Biochemist: The target is a bacterial carrier domain-containing protein: MSEKIKKFVIHTIEKKGKLPNNCEIDSFNYIDSGYVDSMGIIKFVLNIEAEFEIELTESDMESPEFKTIGGLVNIIRKKITE

The starting nanobody, numbered sequentially, is: QVQLVESGGGVVQTGDSLMLSCTVSGHTLRNSVVGWFRQTPRKQREFVAAIYVRYNMTIYGNSVKGRFTVSRDNAKNMVYLRMNSLKPEDTAVYFCAVGSLYSYPGIQPGDYDYWGQGTQVTVSS

Predicted starting complex, target first:
């Protein structure tokens, strides 16, 4: 489950360009690095919601965990198991 | 029946502030995008701002960024456009519009399903 979630997240982020080589994937801040910007974030969230049949909230998106790949994977996993 | 009613328009002076309201009936805004557009005679409708209501995320047109703010009141099913530092070039009829979040409406008028009748804002020099 978590591996499937992580693969999907990485694939969706990499539509804008490959992630840096040798980066710590789980701690990578895909928001502040510019891989997903303010207009792209809604489409990104909607793609996640559709793929995993979950609903993300304003509270989830305001969380510091949302900004990193590992944190986002944890948020998604928790929504699936709810 | 979905209806949108804009209010708060009027005549103001350069540098003034004004707040427009969009009251929505017959439709719950949680899964909606509310857009603000404006139009002068002989011009196409210009995108002003939008709010993705569920996420409280906003986008702004370049000509208004830093001066205008969109906000929501989910309990009243209303969206607001706060317009600061108004200029004569902001003179227009302002429309609110609603689209489904799931069709991913953005900055194009055609992305939106329901429209208000518009409210006139006139900024005198």
């Amino acid at each position: 489950m978590s591996e499937k979630i992580k693969k999907f997240v990485i694939h969706t982020i990499e539509k804008k360009g490959k992630l840096p080589n040798n980066c710590e994937i789980d701690s990578f801040n895909y928001i502040d690095s510019g891989y997903v910007d303010s207009m792209g974030i809604i489409k990104f969230v909607l793609n996640i919601e559709a793929e995993f049949e979950i609903e993300l909230t304003e509270s989830d998106m305001e969380s510091p965990e949302f900004k990193t790949i590992g944190g986002l994977v944890n948020i998604i996993r928790k929504k699936i198991t709810e | 029946q979905v209806q949108l009613v804009e209010s708060g328009g009027g005549v103001v002076q350069t540098g003034d502030s004004l707040m427009l309201s969009c009251t929505v009936s017959g439709h719950t805004l949680r899964n909606s995008v509310v857009g603000w557009f404006r139009q002068t005679p002989r011009k196409q409708r210009e995108f002003v701002a939008a709010i993705y209501v569920r996420y409280n995320m906003t986008i702004y047109g370049n000509s208004v960024k830093g001066r205008f703010t969109v906000s929501r009141d989910n309990a009243k099913n209303m969206v607001y456009l706060r317009m600061n530092s108004l200029k004569p070039e902001d003179t227009a009829v302002y429309f609110c519009a609603v689209g489904s979040l799931y069709s991913y409406p953005g900055i194009q008028p055609g992305d939106y399903d329901y429209w208000g009748q518009g409210t006139q804002v006139t900024v005198s020099s």

Structural biologist: All structures and binding outcomes here are computed, not measured.

Biochemist: Is changing the binder's tyrosine 55 to isoleucine neutral for binding?

Structural biologist: No, it's predicted to be detrimental. In CDR2, Tyr55 lies against the target's Ile42, Val45 and Met61 and hydrogen-bonds to Glu49. Isoleucine's shorter, beta-branched shape may fit poorly, though the variant has no reliable pose to show this.

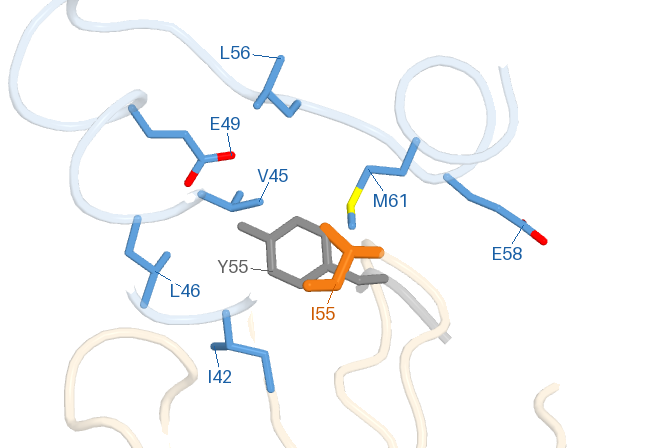
Tyrosine 55 (gray) to isoleucine (orange), with target residues including Val45, Glu49 and Met61 (blue). Only one of the repeated predictions is pictured each time, with dashes for its possible hydrogen bonds; the text counts only contacts that most of the models share.

Biochemist: Does isoleucine 59 to phenylalanine impair binding?

Structural biologist: No, predicted binding is left intact. This CDR2 side chain extends its reach from the target's Met39 to Ser38 and Ile42 as well, without evident benefit, so isoleucine stays.

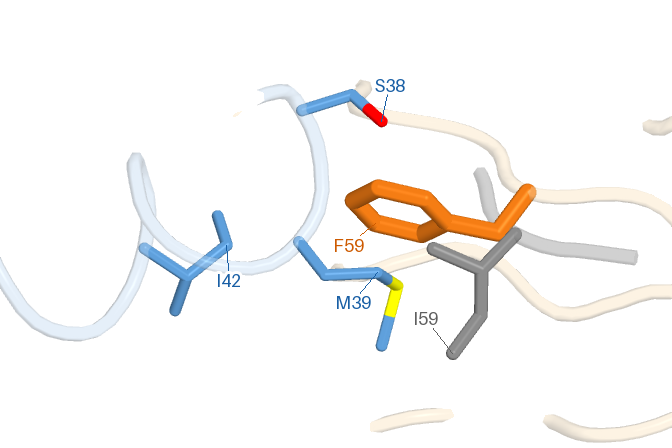
Isoleucine 59 to phenylalanine, beside target Ser38, Met39 and Ile42.

Biochemist: How does arginine 30 to lysine alter recognition?

Structural biologist: Modelled recognition is essentially unchanged. Either positive side chain links CDR1 to the target's Glu55 through a salt bridge. Arginine stays.

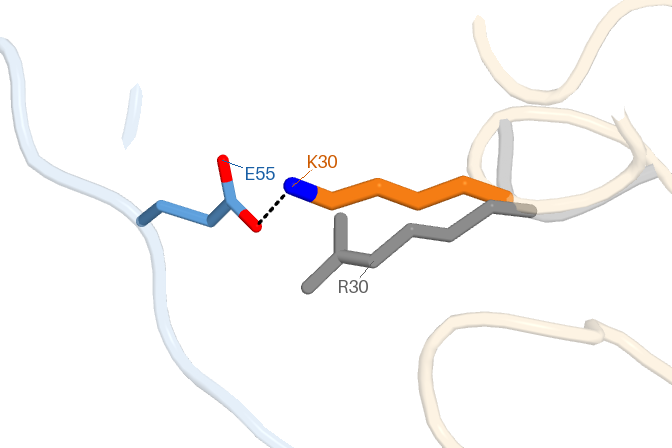
Arginine 30 to lysine, beside target Glu55.

Biochemist: Is it neutral to combine tyrosine 52 to serine, arginine 54 to asparagine, leucine 101 to isoleucine and tyrosine 104 to serine?

Structural biologist: No, it's predicted to be highly detrimental. In the incumbent, both tyrosines cover the target's Ile42, Arg54 pairs with its Glu49, and Leu101 meets its Leu46. Binder Tyr104 also hydrogen-bonds to the target's Met39 backbone. Removing two rings and a charge probably costs much of that, but the variant cannot be placed reliably, and no single edit can be blamed.

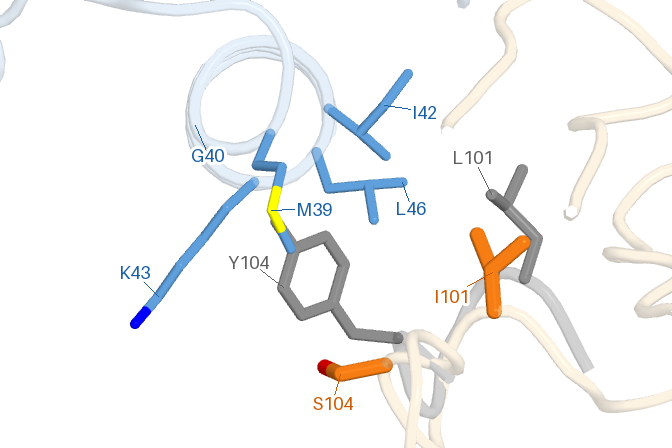
Tyrosine 104 to serine and leucine 101 to isoleucine, overlaid on the incumbent's pose near target Met39, Ile42 and Leu46.

Biochemist: Do arginine 30 to alanine, tyrosine 55 to methionine, methionine 57 to tryptophan and leucine 101 to tryptophan together impair binding?

Structural biologist: Yes, predicted binding is severely impaired, and the pose is uncertain. Alanine cannot pair with the target's Glu55, and tryptophan may crowd its Ile41, Ile42 and Met61, where the incumbent's Met57 rests. The individual effects can't be separated.

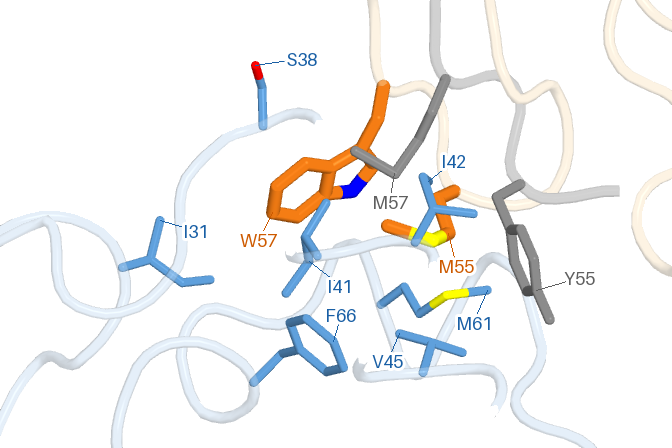
Tyrosine 55 to methionine and methionine 57 to tryptophan, near target Ile41, Ile42, Val45 and Met61.

Biochemist: What does tyrosine 52 to phenylalanine do to recognition?

Structural biologist: Predicted recognition stays about the same. Either CDR2 ring touches the target's Ile42, so the hydroxyl seems dispensable in this incumbent. Tyrosine is retained.

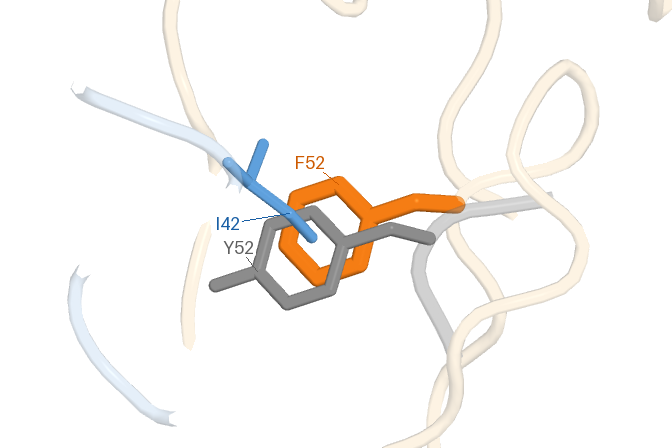
Tyrosine 52 to phenylalanine, beside target Ile42.

Biochemist: Is asparagine 56 to arginine a neutral edit?

Structural biologist: Yes, it's predicted to be neutral. This CDR2 position trades a hydrogen bond to the target's Glu58 for salt bridges with Glu58 and Glu62. The cost of drawing charges out of water may cancel the gain. Asparagine stays.

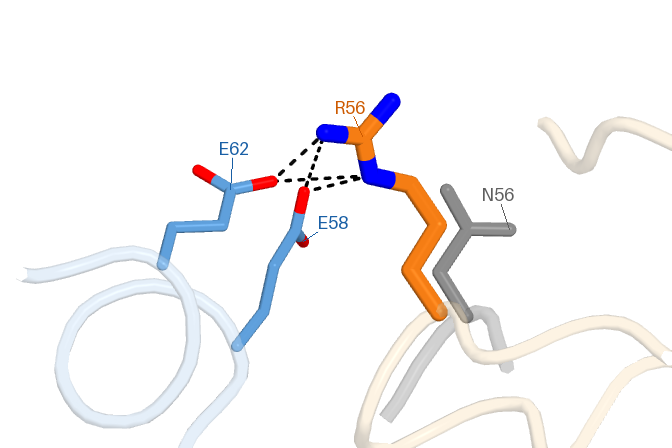
Asparagine 56 to arginine, beside target Glu58 and Glu62.

Biochemist: Does tyrosine 102 to lysine impair binding?

Structural biologist: No, it improves predicted binding, and this variant becomes the incumbent. The CDR3 tyrosine rests on the target's Leu46, whereas lysine only grazes it, and binder Leu101 lets go too. Meanwhile, binder Tyr55 shifts from target Ile42 to Leu46, and binder Arg54 gains hydrogen bonds to the target backbone at Leu56 and Glu58. The benefit may therefore come from CDR2 seating better.

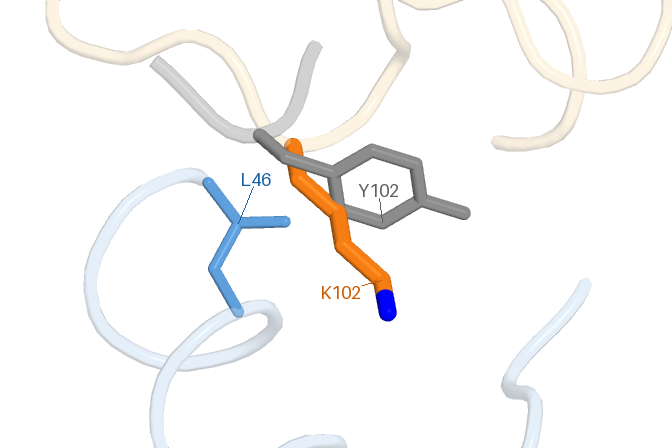
Tyrosine 102 to lysine, beside target Leu46.

Biochemist: How does tyrosine 55 to arginine alter recognition?

Structural biologist: Predicted recognition worsens sharply, with no dependable pose. Arginine could in principle pair with the target's Glu49, but the tyrosine also lies among its Val45, Leu46, Leu56 and Met61, probably too greasy a setting for a charge.

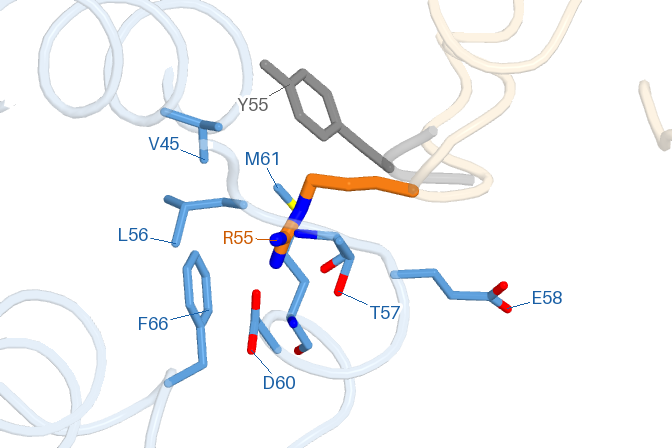
Tyrosine 55 to arginine, overlaid on the incumbent's pose near target Val45, Leu56 and Met61.

Biochemist: Are arginine 30 to asparagine, tyrosine 52 to phenylalanine, arginine 54 to histidine and threonine 58 to serine neutral together?

Structural biologist: No, they're predicted to be strongly detrimental. The arginines' salt bridges to the target's Glu55 and Glu49 vanish, although histidine hydrogen-bonds to Glu55 and the Leu56 backbone. The binder's ring at 52 still meets target Ile42, and its position 58 has no lasting contact either way. Lost charge pairing is a plausible cause, though not isolated here.

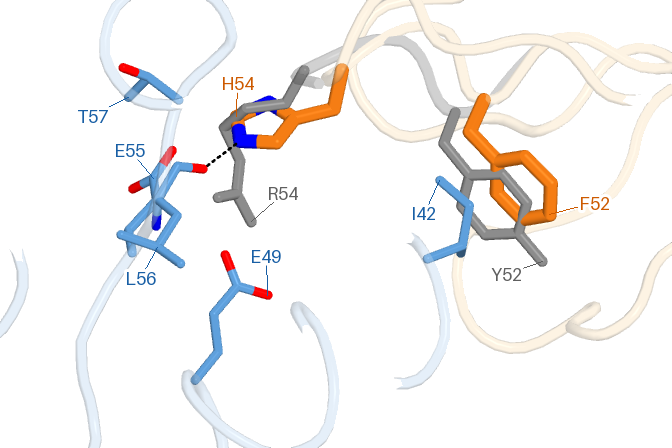
Arginine 54 to histidine and tyrosine 52 to phenylalanine, near target Ile42, Glu49 and Glu55.

Biochemist: Do tyrosine 55 to leucine, glycine 106 to proline, isoleucine 107 to glycine and aspartate 111 to glutamate impair binding?

Structural biologist: No, predicted binding improves, and all four enter the incumbent. Leucine gives up the hydrogen bond to the target's Glu49 but keeps nonpolar contact with Val45 and Leu56. In CDR3, Pro106 settles against the target's Met39, which binder Ile107 only brushes in the previous incumbent, while Gly107 and Glu111 make no stable contact. Proline may also stiffen the loop, but the credit belongs to the set.

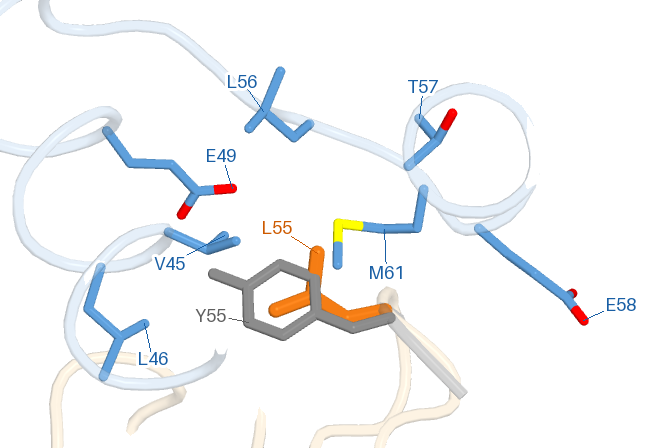
Tyrosine 55 to leucine, near target Val45, Glu49, Leu56 and Met61.

Biochemist: How does methionine 57 to phenylalanine affect recognition?

Structural biologist: Modelled recognition improves, so the edit is kept. The CDR2 ring preserves contacts with the target's Ile41, Ile42 and Met61 and adds Ser38, while binder Leu55 reaches target Thr57. A broad, rigid side chain probably fills this hydrophobic helical surface better.

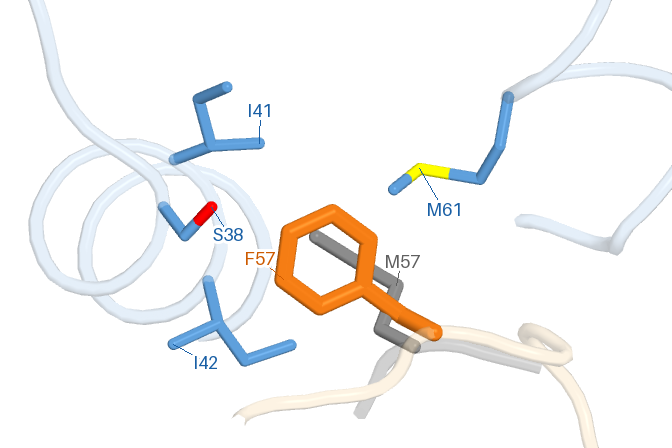
Methionine 57 to phenylalanine, beside target Ser38, Ile41, Ile42 and Met61.

Biochemist: Is arginine 54 to serine neutral?

Structural biologist: No, it's predicted to be very detrimental, leaving no trustworthy pose. The arginine bridges to the target's Glu49 and Glu55 and bonds to its backbone at Leu56 and Glu58. Serine has neither the charge nor the reach, which suggests that arginine anchors CDR2.

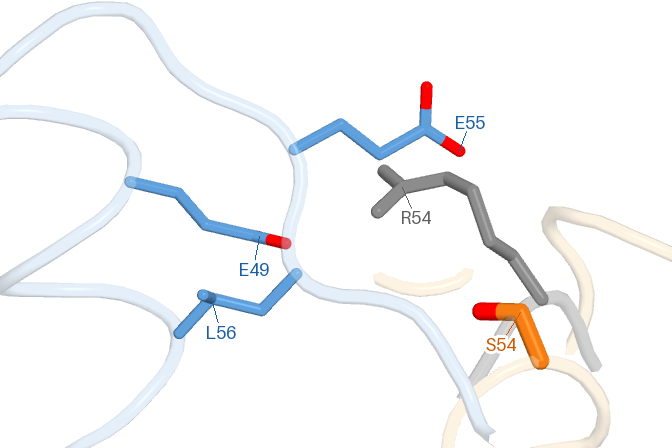
Arginine 54 to serine, near target Glu49, Glu55 and Leu56.

Biochemist: Does tyrosine 52 to phenylalanine impair binding in the present incumbent?

Structural biologist: Yes, predicted binding is now badly impaired. Tyrosine touches the target's Ile42 and Leu46, but phenylalanine only Ile42. Binder Arg54 loses its salt bridge to target Glu55 and its backbone bond to Glu58, and binder Leu55 slides from target Leu56 to Ile42. No target hydrogen bond explains the hydroxyl's importance, but the once-neutral edit apparently unsettles the remodelled loop.

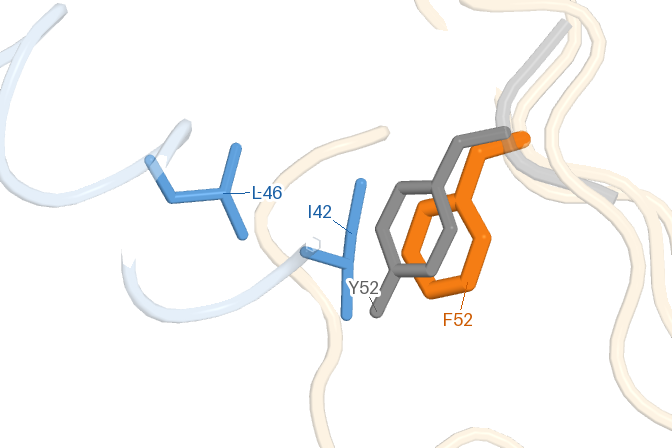
Tyrosine 52 to phenylalanine, beside target Ile42 and Leu46.

Biochemist: How does phenylalanine 57 to leucine alter recognition?

Structural biologist: Predicted recognition worsens, so phenylalanine stays. Leucine holds the target's Ile41 and Ile42 but loses Met61 and Ser38, although binder Ile59 picks up the latter. It seems too short to span a patch that methionine and phenylalanine both cross.

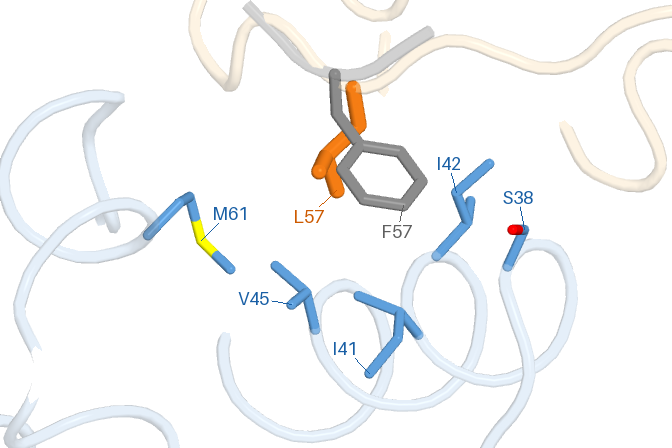
Phenylalanine 57 to leucine, near target Ser38, Ile41, Ile42 and Met61.

Biochemist: Is aspartate 113 to threonine neutral?

Structural biologist: Yes, in the predictions. Neither side chain at this CDR3 position steadily engages the target, and aspartate stays.

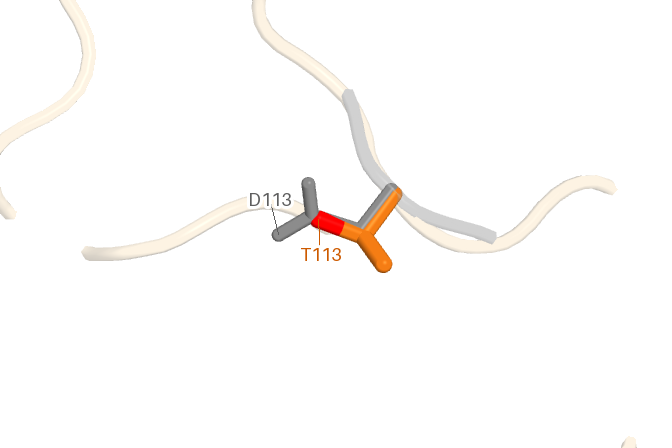
Aspartate 113 to threonine, with no target residue close enough to draw.

Biochemist: Which design is best overall?

Structural biologist: The incumbent, with Leu55, Phe57, Lys102, Pro106, Gly107 and Glu111, is predicted to bind far better than the start, through a confidently modelled interface: QVQLVESGGGVVQTGDSLMLSCTVSGHTLRNSVVGWFRQTPRKQREFVAAIYVRLNFTIYGNSVKGRFTVSRDNAKNMVYLRMNSLKPEDTAVYFCAVGSLKSYPPGQPGEYDYWGQGTQVTVSS

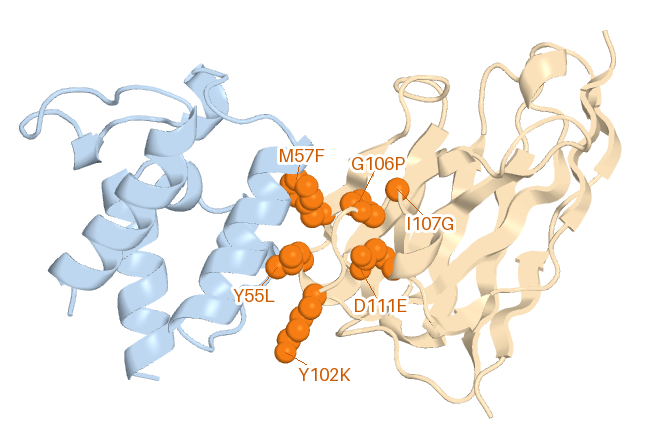
The final complex, with the target pale blue, the binder pale orange and the changed side chains as orange spheres.

Biochemist: What does this target want from a binder?

Structural biologist: The predictions favor hydrophobic cover for its Met39, Ile41, Ile42, Val45, Leu46 and Met61. The binder supplies that with phenylalanine at 57, tyrosines at 52 and 104, a nonpolar residue at 59, and Leu55 and Pro106, which are supported only as part of a combination. The target's Glu49, Glu55 and Glu58 call for positive partners, most clearly binder Arg54, alongside arginine or lysine at 30 and framework Arg72. At binder position 102, lysine is preferred to tyrosine despite touching less.

The predictions argue against removing the binder's Arg54, putting isoleucine or arginine at 55, or shortening 57 to leucine. They also disfavor dropping the Tyr52 hydroxyl once the surrounding interface has changed, so an edit tolerated in one design needs rechecking in the next.